The starting design is a 64-residue minibinder that wraps around a CRP-like cAMP-binding protein from Streptosporangiales, with two helices on one surface and a long tail following the target's strands.

Target sequence: MRQGEAGAFVLCLTSGRVKVTRCEPDGAELLLAIRGPGEVVGAIAVIDGGPRSATVTALRYCVAYALPATRFHAIVDSCRLTDRLIRHVLDRLREGEDLRSELAQLSAKRRVIAVLLRFAACDESATQAVEISQDELAGAVGLSRAAVAAELSELRQAGLVATGRRRLELLDTNALRRILVER

Starting binder: SYPRITASFTEAERREGEAILERLLAEFEKSDSDSYQFFVGVVRAALADGDATPVVGDDMEVEL

This is the structural model for those sequences.
């Protein structure tokens, strides 16, 4: 199933990680989110019966429960989950509004920090990390690949991040948060 | 199209996976996150109906 097709199911992710992307009119793919265990993905298209709004791609081995649209609707109705569904959708809407606000208002360095903190997850070693390429990060923060590389180099020299293959480790999240909120 | 995701699990593997999932759900029930609470509600209902078939994959790409 591809972006623009009618929705047929949701995914309830239990293991692994996925990225959520949207194809822009110019053919570029924009990274919208990284989702992990405990998240329901794809509810919007199932609710409104409209075209898919995004593509979901596994970043690693994933386990999920796929739930057809008719079954999803039946569960929401019979288990009285409508209020929780509305709050879930509102959380997703607020998440998108917050990201858009950050991109409109922050310097290049602060955009990179804000997006990294937003997408960070604790891995098996308890290290905060983001499973993202530098190309994907550039798209997410609205910067060139070279500009992102320059900002990451400064953060690395300051001992705040470490770079790896499709992975960025956040070595001092408190310091990163302080940079984000300082004038 | 439906994602090409499937695995044939033994009965023992399914039971063990369901037990692990129940521990995860209990943890999420303690969260204040509306998204986690919605996840718990949907998954518990799907499990109760016996329709909760795990879907696995490392090449999964779907539009949602």
């Amino acid at each position: 199933m591809r972006q623009g097709e009618a929705g047929a199911f949701v995914l309830c992710l239990t293991s692994g990680r996925v990225k959520v992307t949207r194809c822009e009119p110019d053919g570029a793919e924009l990274l919208l989110a990284i989702r992990g265990p405990g998240e329901v993905v794809g509810a919007i298209a199932v609710i409104d019966g409209g075209p898919r709004s995004a593509t979901v791609t596994a970043l690693r081995y994933c386990v999920a429960y796929a739930l057809p649209a008719t079954r999803f609707h039946a569960i929401v109705d019979s288990c009285r989950l409508t209020d929780r569904l509305i709050r879930h959708v509102l959380d997703r809407l607020r998440e998108g509004e917050d990201l858009r606000s950050e991109l409109a208002q922050l310097s290049a360095k602060r955009r990179v920090i804000a997006v990294l903190l937003r997408f960070a997850a604790c891995d098996e070693s308890a290290t905060q990390a983001v499973e993202i390429s530098q190309d994907e990060l550039a798209g997410a923060v609205g910067l060139s690949r070279a500009a992102v590389a320059a900002e990451l180099s400064e953060l690395r020299q300051a001992g705040l991040v470490a770079t790896g293959r499709r992975r960025l480790e956040l070595l001092d999240t408190n310091a990163l948060r302080r940079i984000l909120v300082e004038r | 199209s439906y994602p090409r995701i499937t695995a044939s699990f033994t009965e023992a593997e399914r039971r063990e996976g369901e037990a692990i999932l129940e521990r995860l759900l209990a943890e999420f029930e303690k969260s204040d996150s509306d998204s986690y609470q919605f996840f718990v509600g949907v998954v518990r209902a799907a499990l109760a109906d016996g329709d909760a078939t795990p879907v696995v994959g490392d090449d999964m790409e779907v539009e949602l």

The binder's second helix sets Phe38 between target Val40 and the target's helices, and Phe39 over the patch around target Cys12 and Gly38. Binder Asp49 and Asp51 pair with target Arg71, and the tail, from Val55 to Leu64, attaches through backbone hydrogen bonds. All structures and effects on binding here come from computation, not experiment. Each mutant is compared with the template, the best design up to that point, and every substitution is in the binder.

## Mutant 1: positions 37 and 41

Applied to the template, Gln37→Trp/Gly41→Met is predicted to be binding-neutral. On the second helix, tryptophan lies against target Arg84 as glutamine did, while methionine reaches target Leu81, which glycine only grazed. The added hydrophobic bulk brings no net benefit, and the template stays.

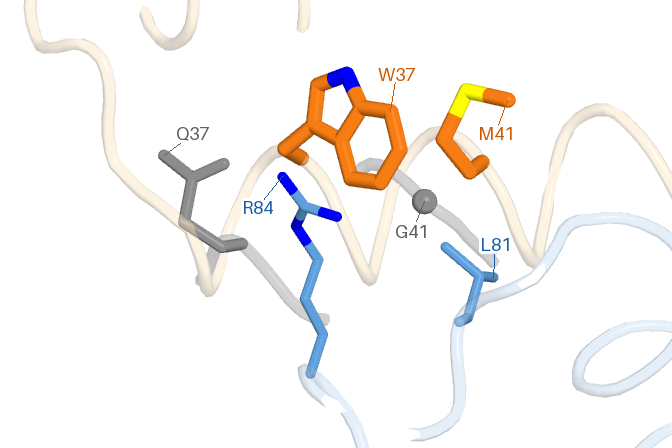
Gln37→Trp/Gly41→Met beside target Leu81 and Arg84, with old side chains gray, new ones orange and target residues blue. The close-ups each come from a single predicted structure, whose polar contacts are dashed; the text counts only contacts that most of the models share.

## Mutant 2: positions 37 and 45

The computed outcome of Gln37→Tyr/Ala45→Leu is a less stable complex. In the template these helical residues meet target Arg84 and Ile75, respectively, but the mutant cannot be placed reliably. Leucine might crowd the space beside Ile75, though neither substitution is tested alone. Both are dropped.

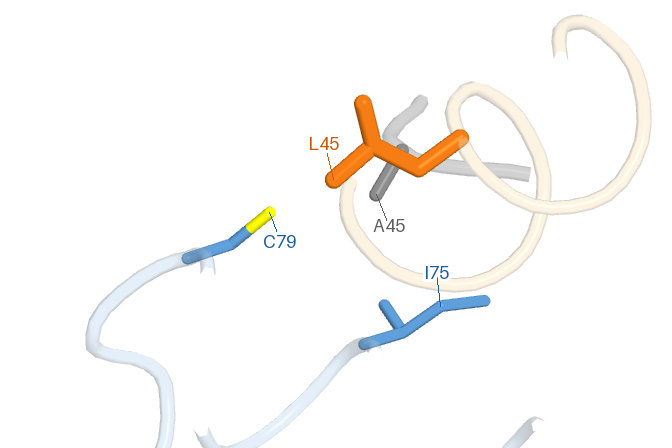
Ala45→Leu near target Ile75 and Cys79.

## Mutant 3: position 58

Once Asp58→Ala is introduced, the modelled interaction persists essentially unaltered. Either side chain at this loop position rests against target Tyr61, suggesting that the carboxylate contributes little. The template keeps its aspartate.

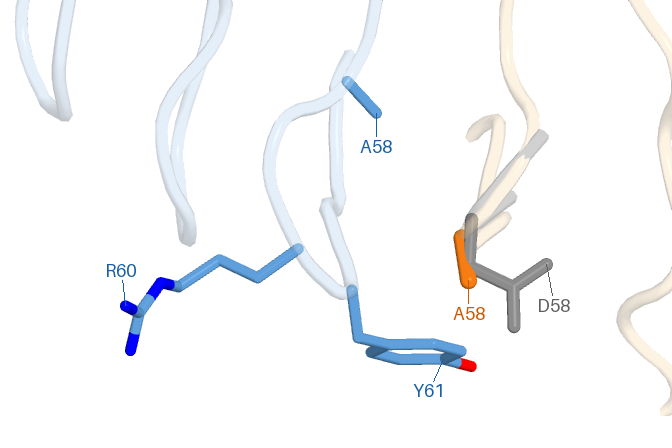
Asp58→Ala with target Ala58, Arg60 and Tyr61.

## Mutant 4: position 39

Swapping in Phe39→Leu is expected to leave a weaker binder. The ring covers target Cys12, Leu13, Gly38, Glu39 and Val40. With leucine there is no trustworthy model of the complex, so contacts cannot explain the loss in this template. Phenylalanine stays.

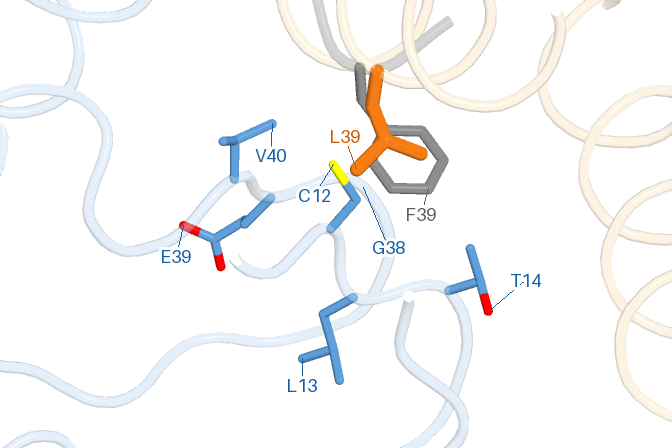
Phe39→Leu among target Cys12, Leu13, Thr14, Gly38, Glu39 and Val40.

## Mutant 5: position 2

For Tyr2→Val, the prediction is no change in binding. Tyrosine in the N-terminal loop leans on target Phe9, which the shorter valine hardly reaches. That aromatic contact appears dispensable, and the template is unchanged.

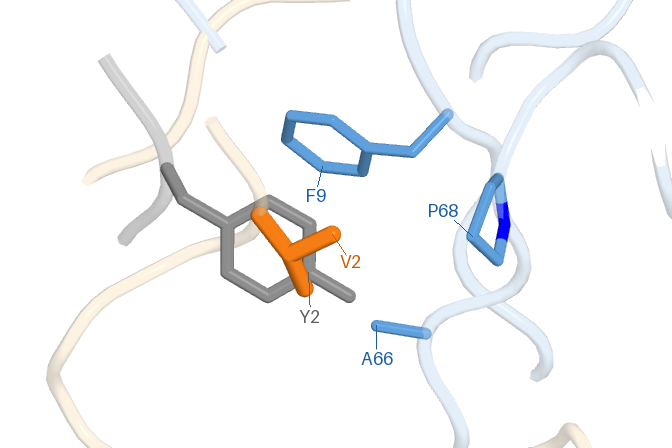
Tyr2→Val with target Phe9, Ala66 and Pro68.

## Mutant 6: positions 37 and 63

Applied to the template, Gln37→Asp/Glu63→Val is computed to be neutral. Aspartate stays against target Arg84 and adds a hydrogen bond involving backbone. In the tail, valine gives up glutamate's contacts with target Met1, Arg2, Gln3 and Arg52. Either those matter little or gains elsewhere offset them. Neither substitution is kept.

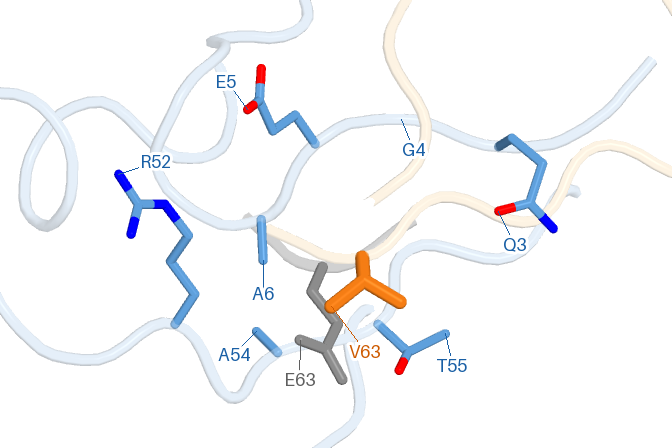
Glu63→Val near target Gln3, Glu5, Arg52, Ala54 and Thr55.

## Mutant 7: positions 1 and 54

Ser1→Met/Pro54→Tyr leaves the predicted stability of the complex unchanged. Serine only brushed target Phe9, and methionine finds no lasting partner. Tyrosine takes over proline's contact with target Tyr65, with no evident advantage from the larger ring. The template stands.

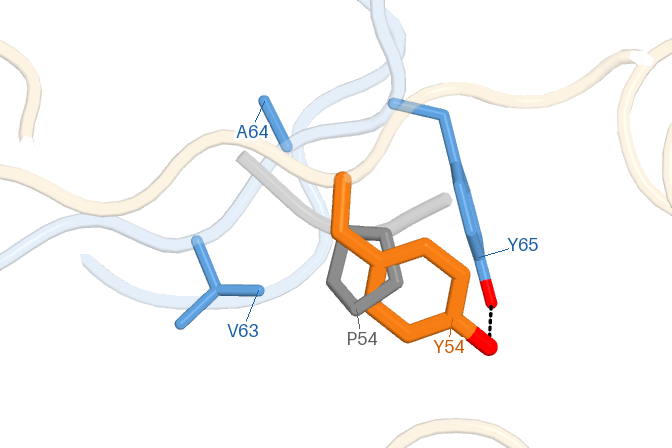
Pro54→Tyr beside target Val63, Ala64 and Tyr65.

## Mutant 8: position 51

Once Asp51→Pro is introduced, the interaction is expected to hold about steady. The loop loses its salt bridge to target Arg71, but binder Ala46 gains a backbone hydrogen bond to that arginine, and binder Asp49 remains available to it. These may cover the loss. Proline is not adopted.

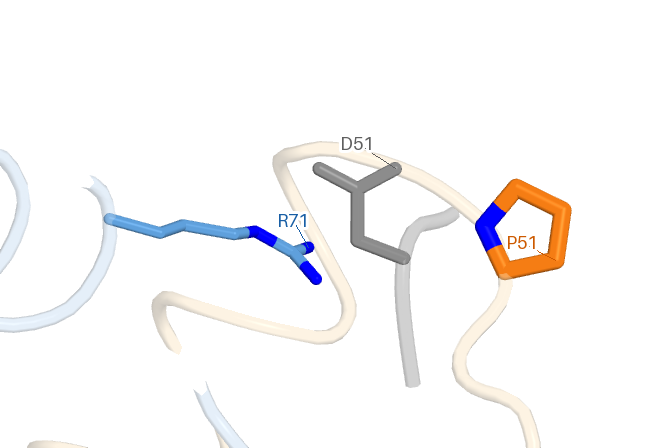
Asp51→Pro beside target Arg71.

## Mutant 9: positions 2 and 61

Swapping in Tyr2→Asp/Glu61→Arg gives a stronger predicted binder. Aspartate lets go of target Phe9, while arginine in the tail strand keeps the contact with target Thr55 and forms a salt bridge to target Glu29. Removing a negative charge near that glutamate could help, but the two effects are not separated. Both substitutions enter the template.

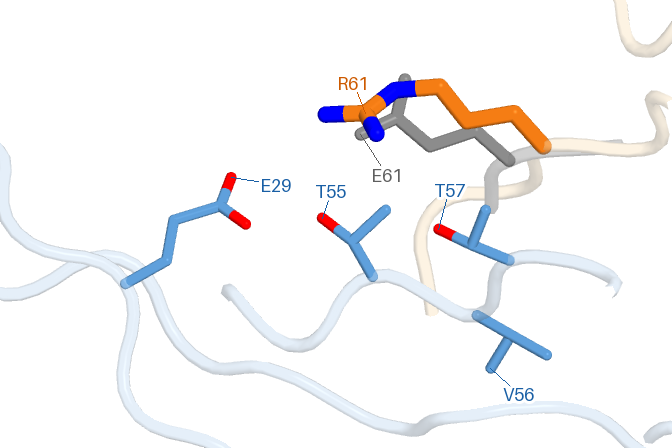
Glu61→Arg with target Glu29, Thr55, Val56 and Thr57.

## Mutant 10: positions 46 and 58

For Ala46→Phe/Asp58→Ser, the prediction is a better binder. Alanine, late in the second helix, touched only target Leu67; phenylalanine also reaches target Tyr65, Arg71 and Ile75. Serine loosens the loop's contact with target Tyr61. Filling a largely hydrophobic recess with the ring is a plausible explanation, although the gain belongs to the pair. Both are carried forward.

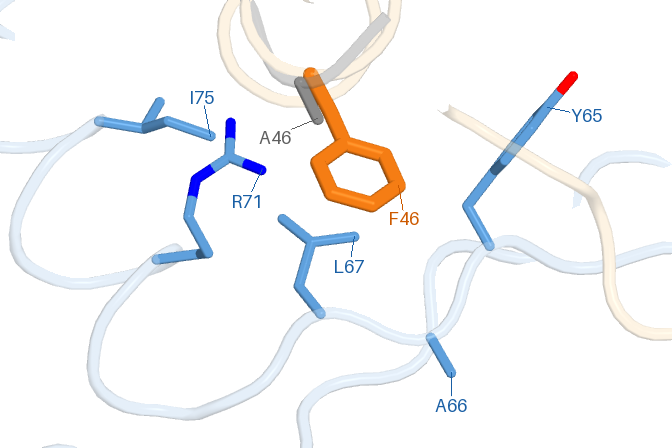
Ala46→Phe among target Tyr65, Ala66, Leu67, Arg71 and Ile75.

## Mutant 11: positions 21 and 39

Applied to the template, Leu21→His/Phe39→Val is predicted to disfavor binding. On the first helix, histidine hydrogen-bonds to target Thr14 and Tyr65, where leucine simply packed. Valine retains target Gly38 and Glu39 but loses Cys12, Leu13, Thr14 and Val40. It may be too short to span this patch, though histidine could share the blame. The pair is set aside.

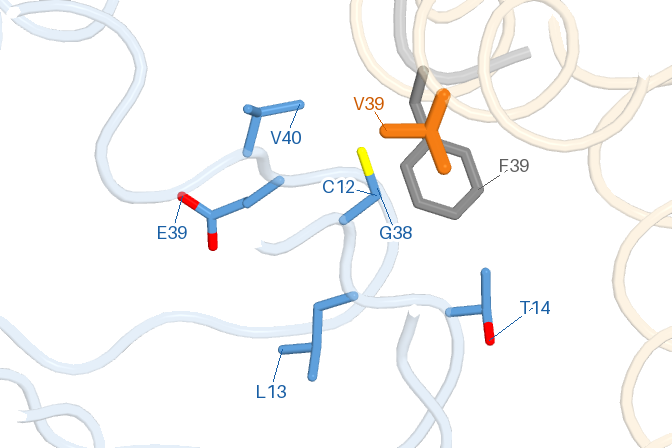
Phe39→Val with target Cys12, Leu13, Thr14, Gly38, Glu39 and Val40.

## Mutant 12: position 21

The modelled outcome of Leu21→Ala is a more stable complex. Leucine pressed against target Thr14 and Tyr65, whereas alanine only skims them, so added contact is not the explanation. Perhaps a small side chain lets the first helix settle more comfortably. Alanine joins the template.

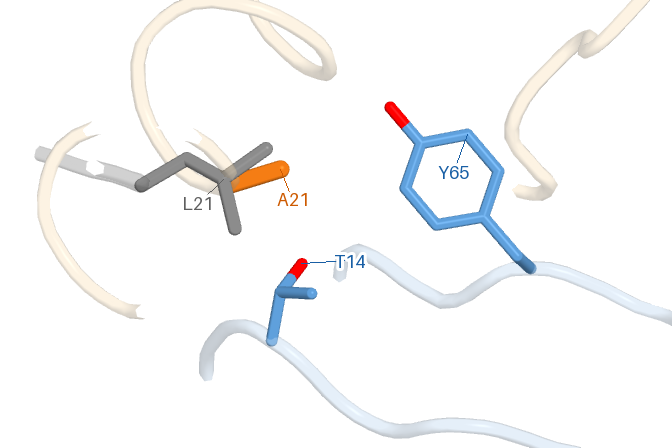
Leu21→Ala beside target Thr14 and Tyr65.

## Mutant 13: position 61

Once Arg61→Met is introduced, the computed interaction remains much as it was. Methionine still lies on target Thr55 but cannot reproduce the salt bridge to target Glu29, and the hydrogen bond to target Thr57 goes too. Those polar links therefore look optional. The template retains arginine.

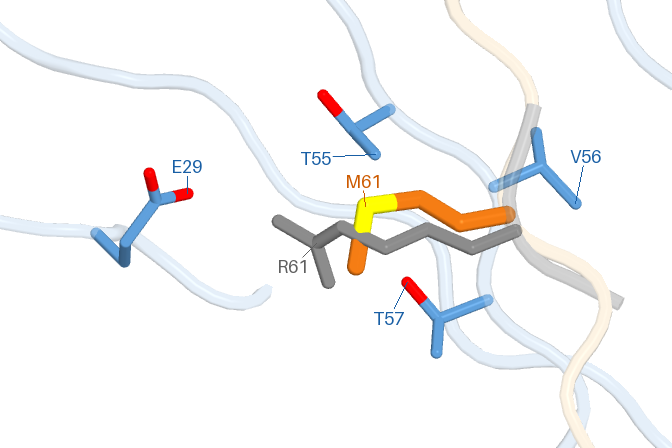
Arg61→Met with target Glu29, Thr55, Val56 and Thr57.

## Mutant 14: position 61

Swapping in Arg61→Pro is expected to leave a weaker binder. Proline loses target Glu29, Thr55 and Thr57, and scarcely meets target Met1 and Val56. Next door, binder Met60 loses its backbone hydrogen bond to target Ala58. Since methionine was tolerated at 61, the likely problem is proline's constrained backbone disturbing the strand pairing. It is discarded.

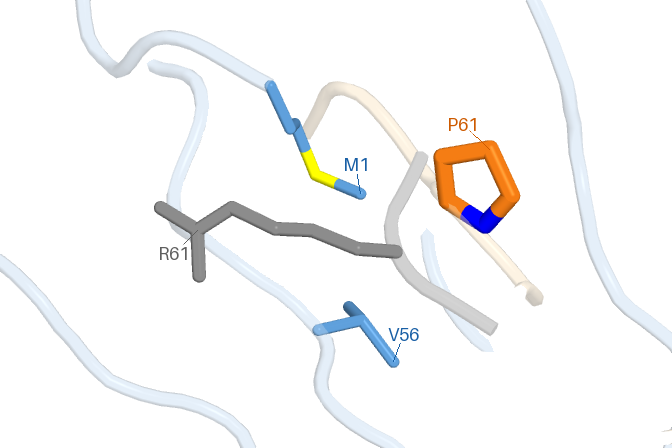
Arg61→Pro near target Met1 and Val56, with the old binder laid onto the new pose.

## Mutant 15: position 39

For Phe39→Leu, the prediction this time is a better binder. Leucine covers the same target residues as the ring: Cys12, Leu13, Gly38, Glu39 and Val40. On the first helix, binder Ala21 now meets target Thr14, and binder Leu24 shifts to target Ser15.

This substitution was unfavorable in the starting design, so its effect depends on the surrounding sequence. The smaller residue at 21 may let the helices repack, but other positions have changed too. Leucine enters the template.

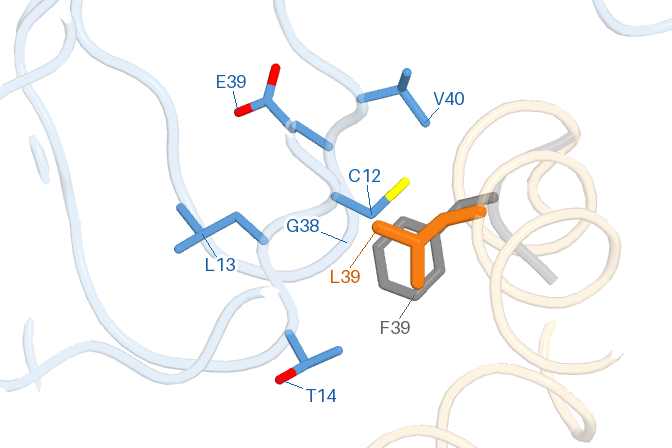
Phe39→Leu against target Cys12, Leu13, Thr14, Gly38, Glu39 and Val40.

## Mutant 16: position 49

Applied to the template, Asp49→Arg is predicted to disfavor binding severely. Aspartate at the end of the second helix forms a salt bridge with target Arg71. The mutant yields no dependable bound arrangement, but replacing that attraction with repulsion between two arginines is a reasonable explanation. Aspartate stays.

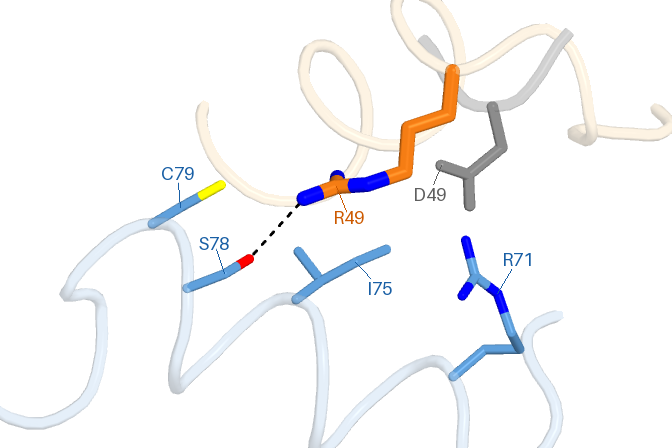
Asp49→Arg near target Arg71, Ile75, Ser78 and Cys79.

## Mutant 17: positions 38 and 42

The computed outcome of Phe38→Leu/Val42→Ile is a destabilized complex. Leucine keeps target Val40, Leu85 and His88 and picks up Leu81, but loses Phe72 and Arg84. Isoleucine touches target Cys12 and Phe72, just as valine did. The pocket may prefer a broad aromatic ring, or the extra bulk at 42 may crowd it. Neither substitution is retained.

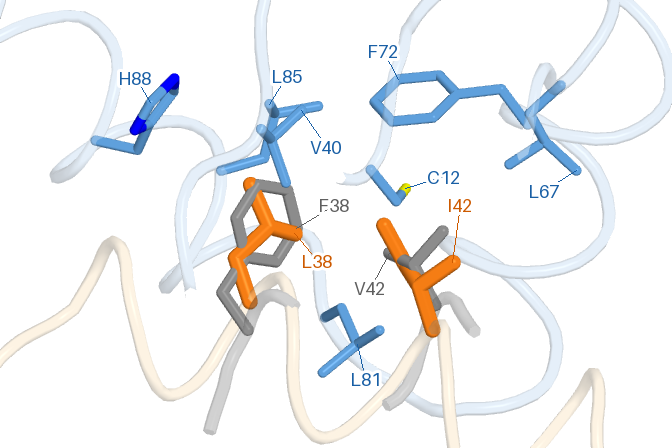
Phe38→Leu/Val42→Ile among target Cys12, Val40, Leu67, Phe72, Leu81, Leu85 and His88.

## Mutant 18: position 36

Once Tyr36→Arg is introduced, the modelled interaction weakens sharply. Tyrosine, early in the second helix, lies over target Gly38, which arginine hardly touches, and binder Phe38 also trades target His88 for Val76 and Leu81. A flat ring may suit the exposed backbone of a glycine, though these modest contact changes do not fully explain so large a loss. The template keeps tyrosine.

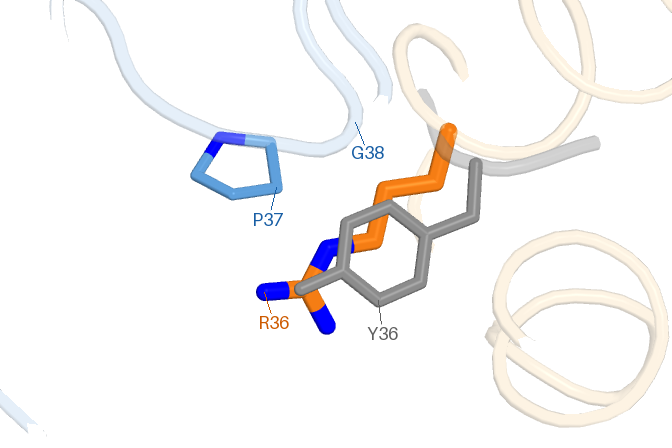
Tyr36→Arg beside target Pro37 and Gly38.

## The resulting design

The best design overall is mutant 15, which differs from the start by Tyr2→Asp/Leu21→Ala/Phe39→Leu/Ala46→Phe/Asp58→Ser/Glu61→Arg. It is predicted to bind far better than the starting design, and its interface is modelled with confidence.

Final binder: SDPRITASFTEAERREGEAIAERLLAEFEKSDSDSYQFLVGVVRAFLADGDATPVVGSDMRVEL

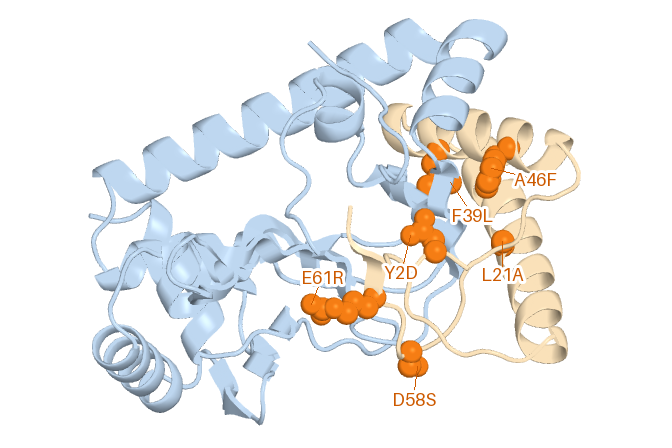
The whole final complex, with the target pale blue, the binder pale orange and side chains that differ from the start as orange spheres.

## What this target wants

The predictions favor a binder whose second helix presents a closely fitted hydrophobic face. That means tyrosine at 36 over target Gly38, phenylalanine at 38 with valine at 42 beside target Phe72, and phenylalanine at 46 between target Tyr65 and Ile75, although the evidence for 38, 42 and 46 comes from paired substitutions. Position 39 appears to need a hydrophobic side chain long enough to reach target Cys12 and Val40. Leucine is preferred there in the later background, which includes the favorable small alanine at 21, and phenylalanine in the starting one.

The models also favor an acidic residue at binder position 49, facing target Arg71, and a tail able to pair its backbone with the target's strands. Arginine and methionine serve about equally at 61, while binder positions 2, 51, 54, 58 and 63 tolerate the changes tried. The substitutions to avoid are arginine at 36 or 49 above all, then proline at 61, and the pairs Gln37→Tyr/Ala45→Leu, Leu21→His/Phe39→Val and Phe38→Leu/Val42→Ile.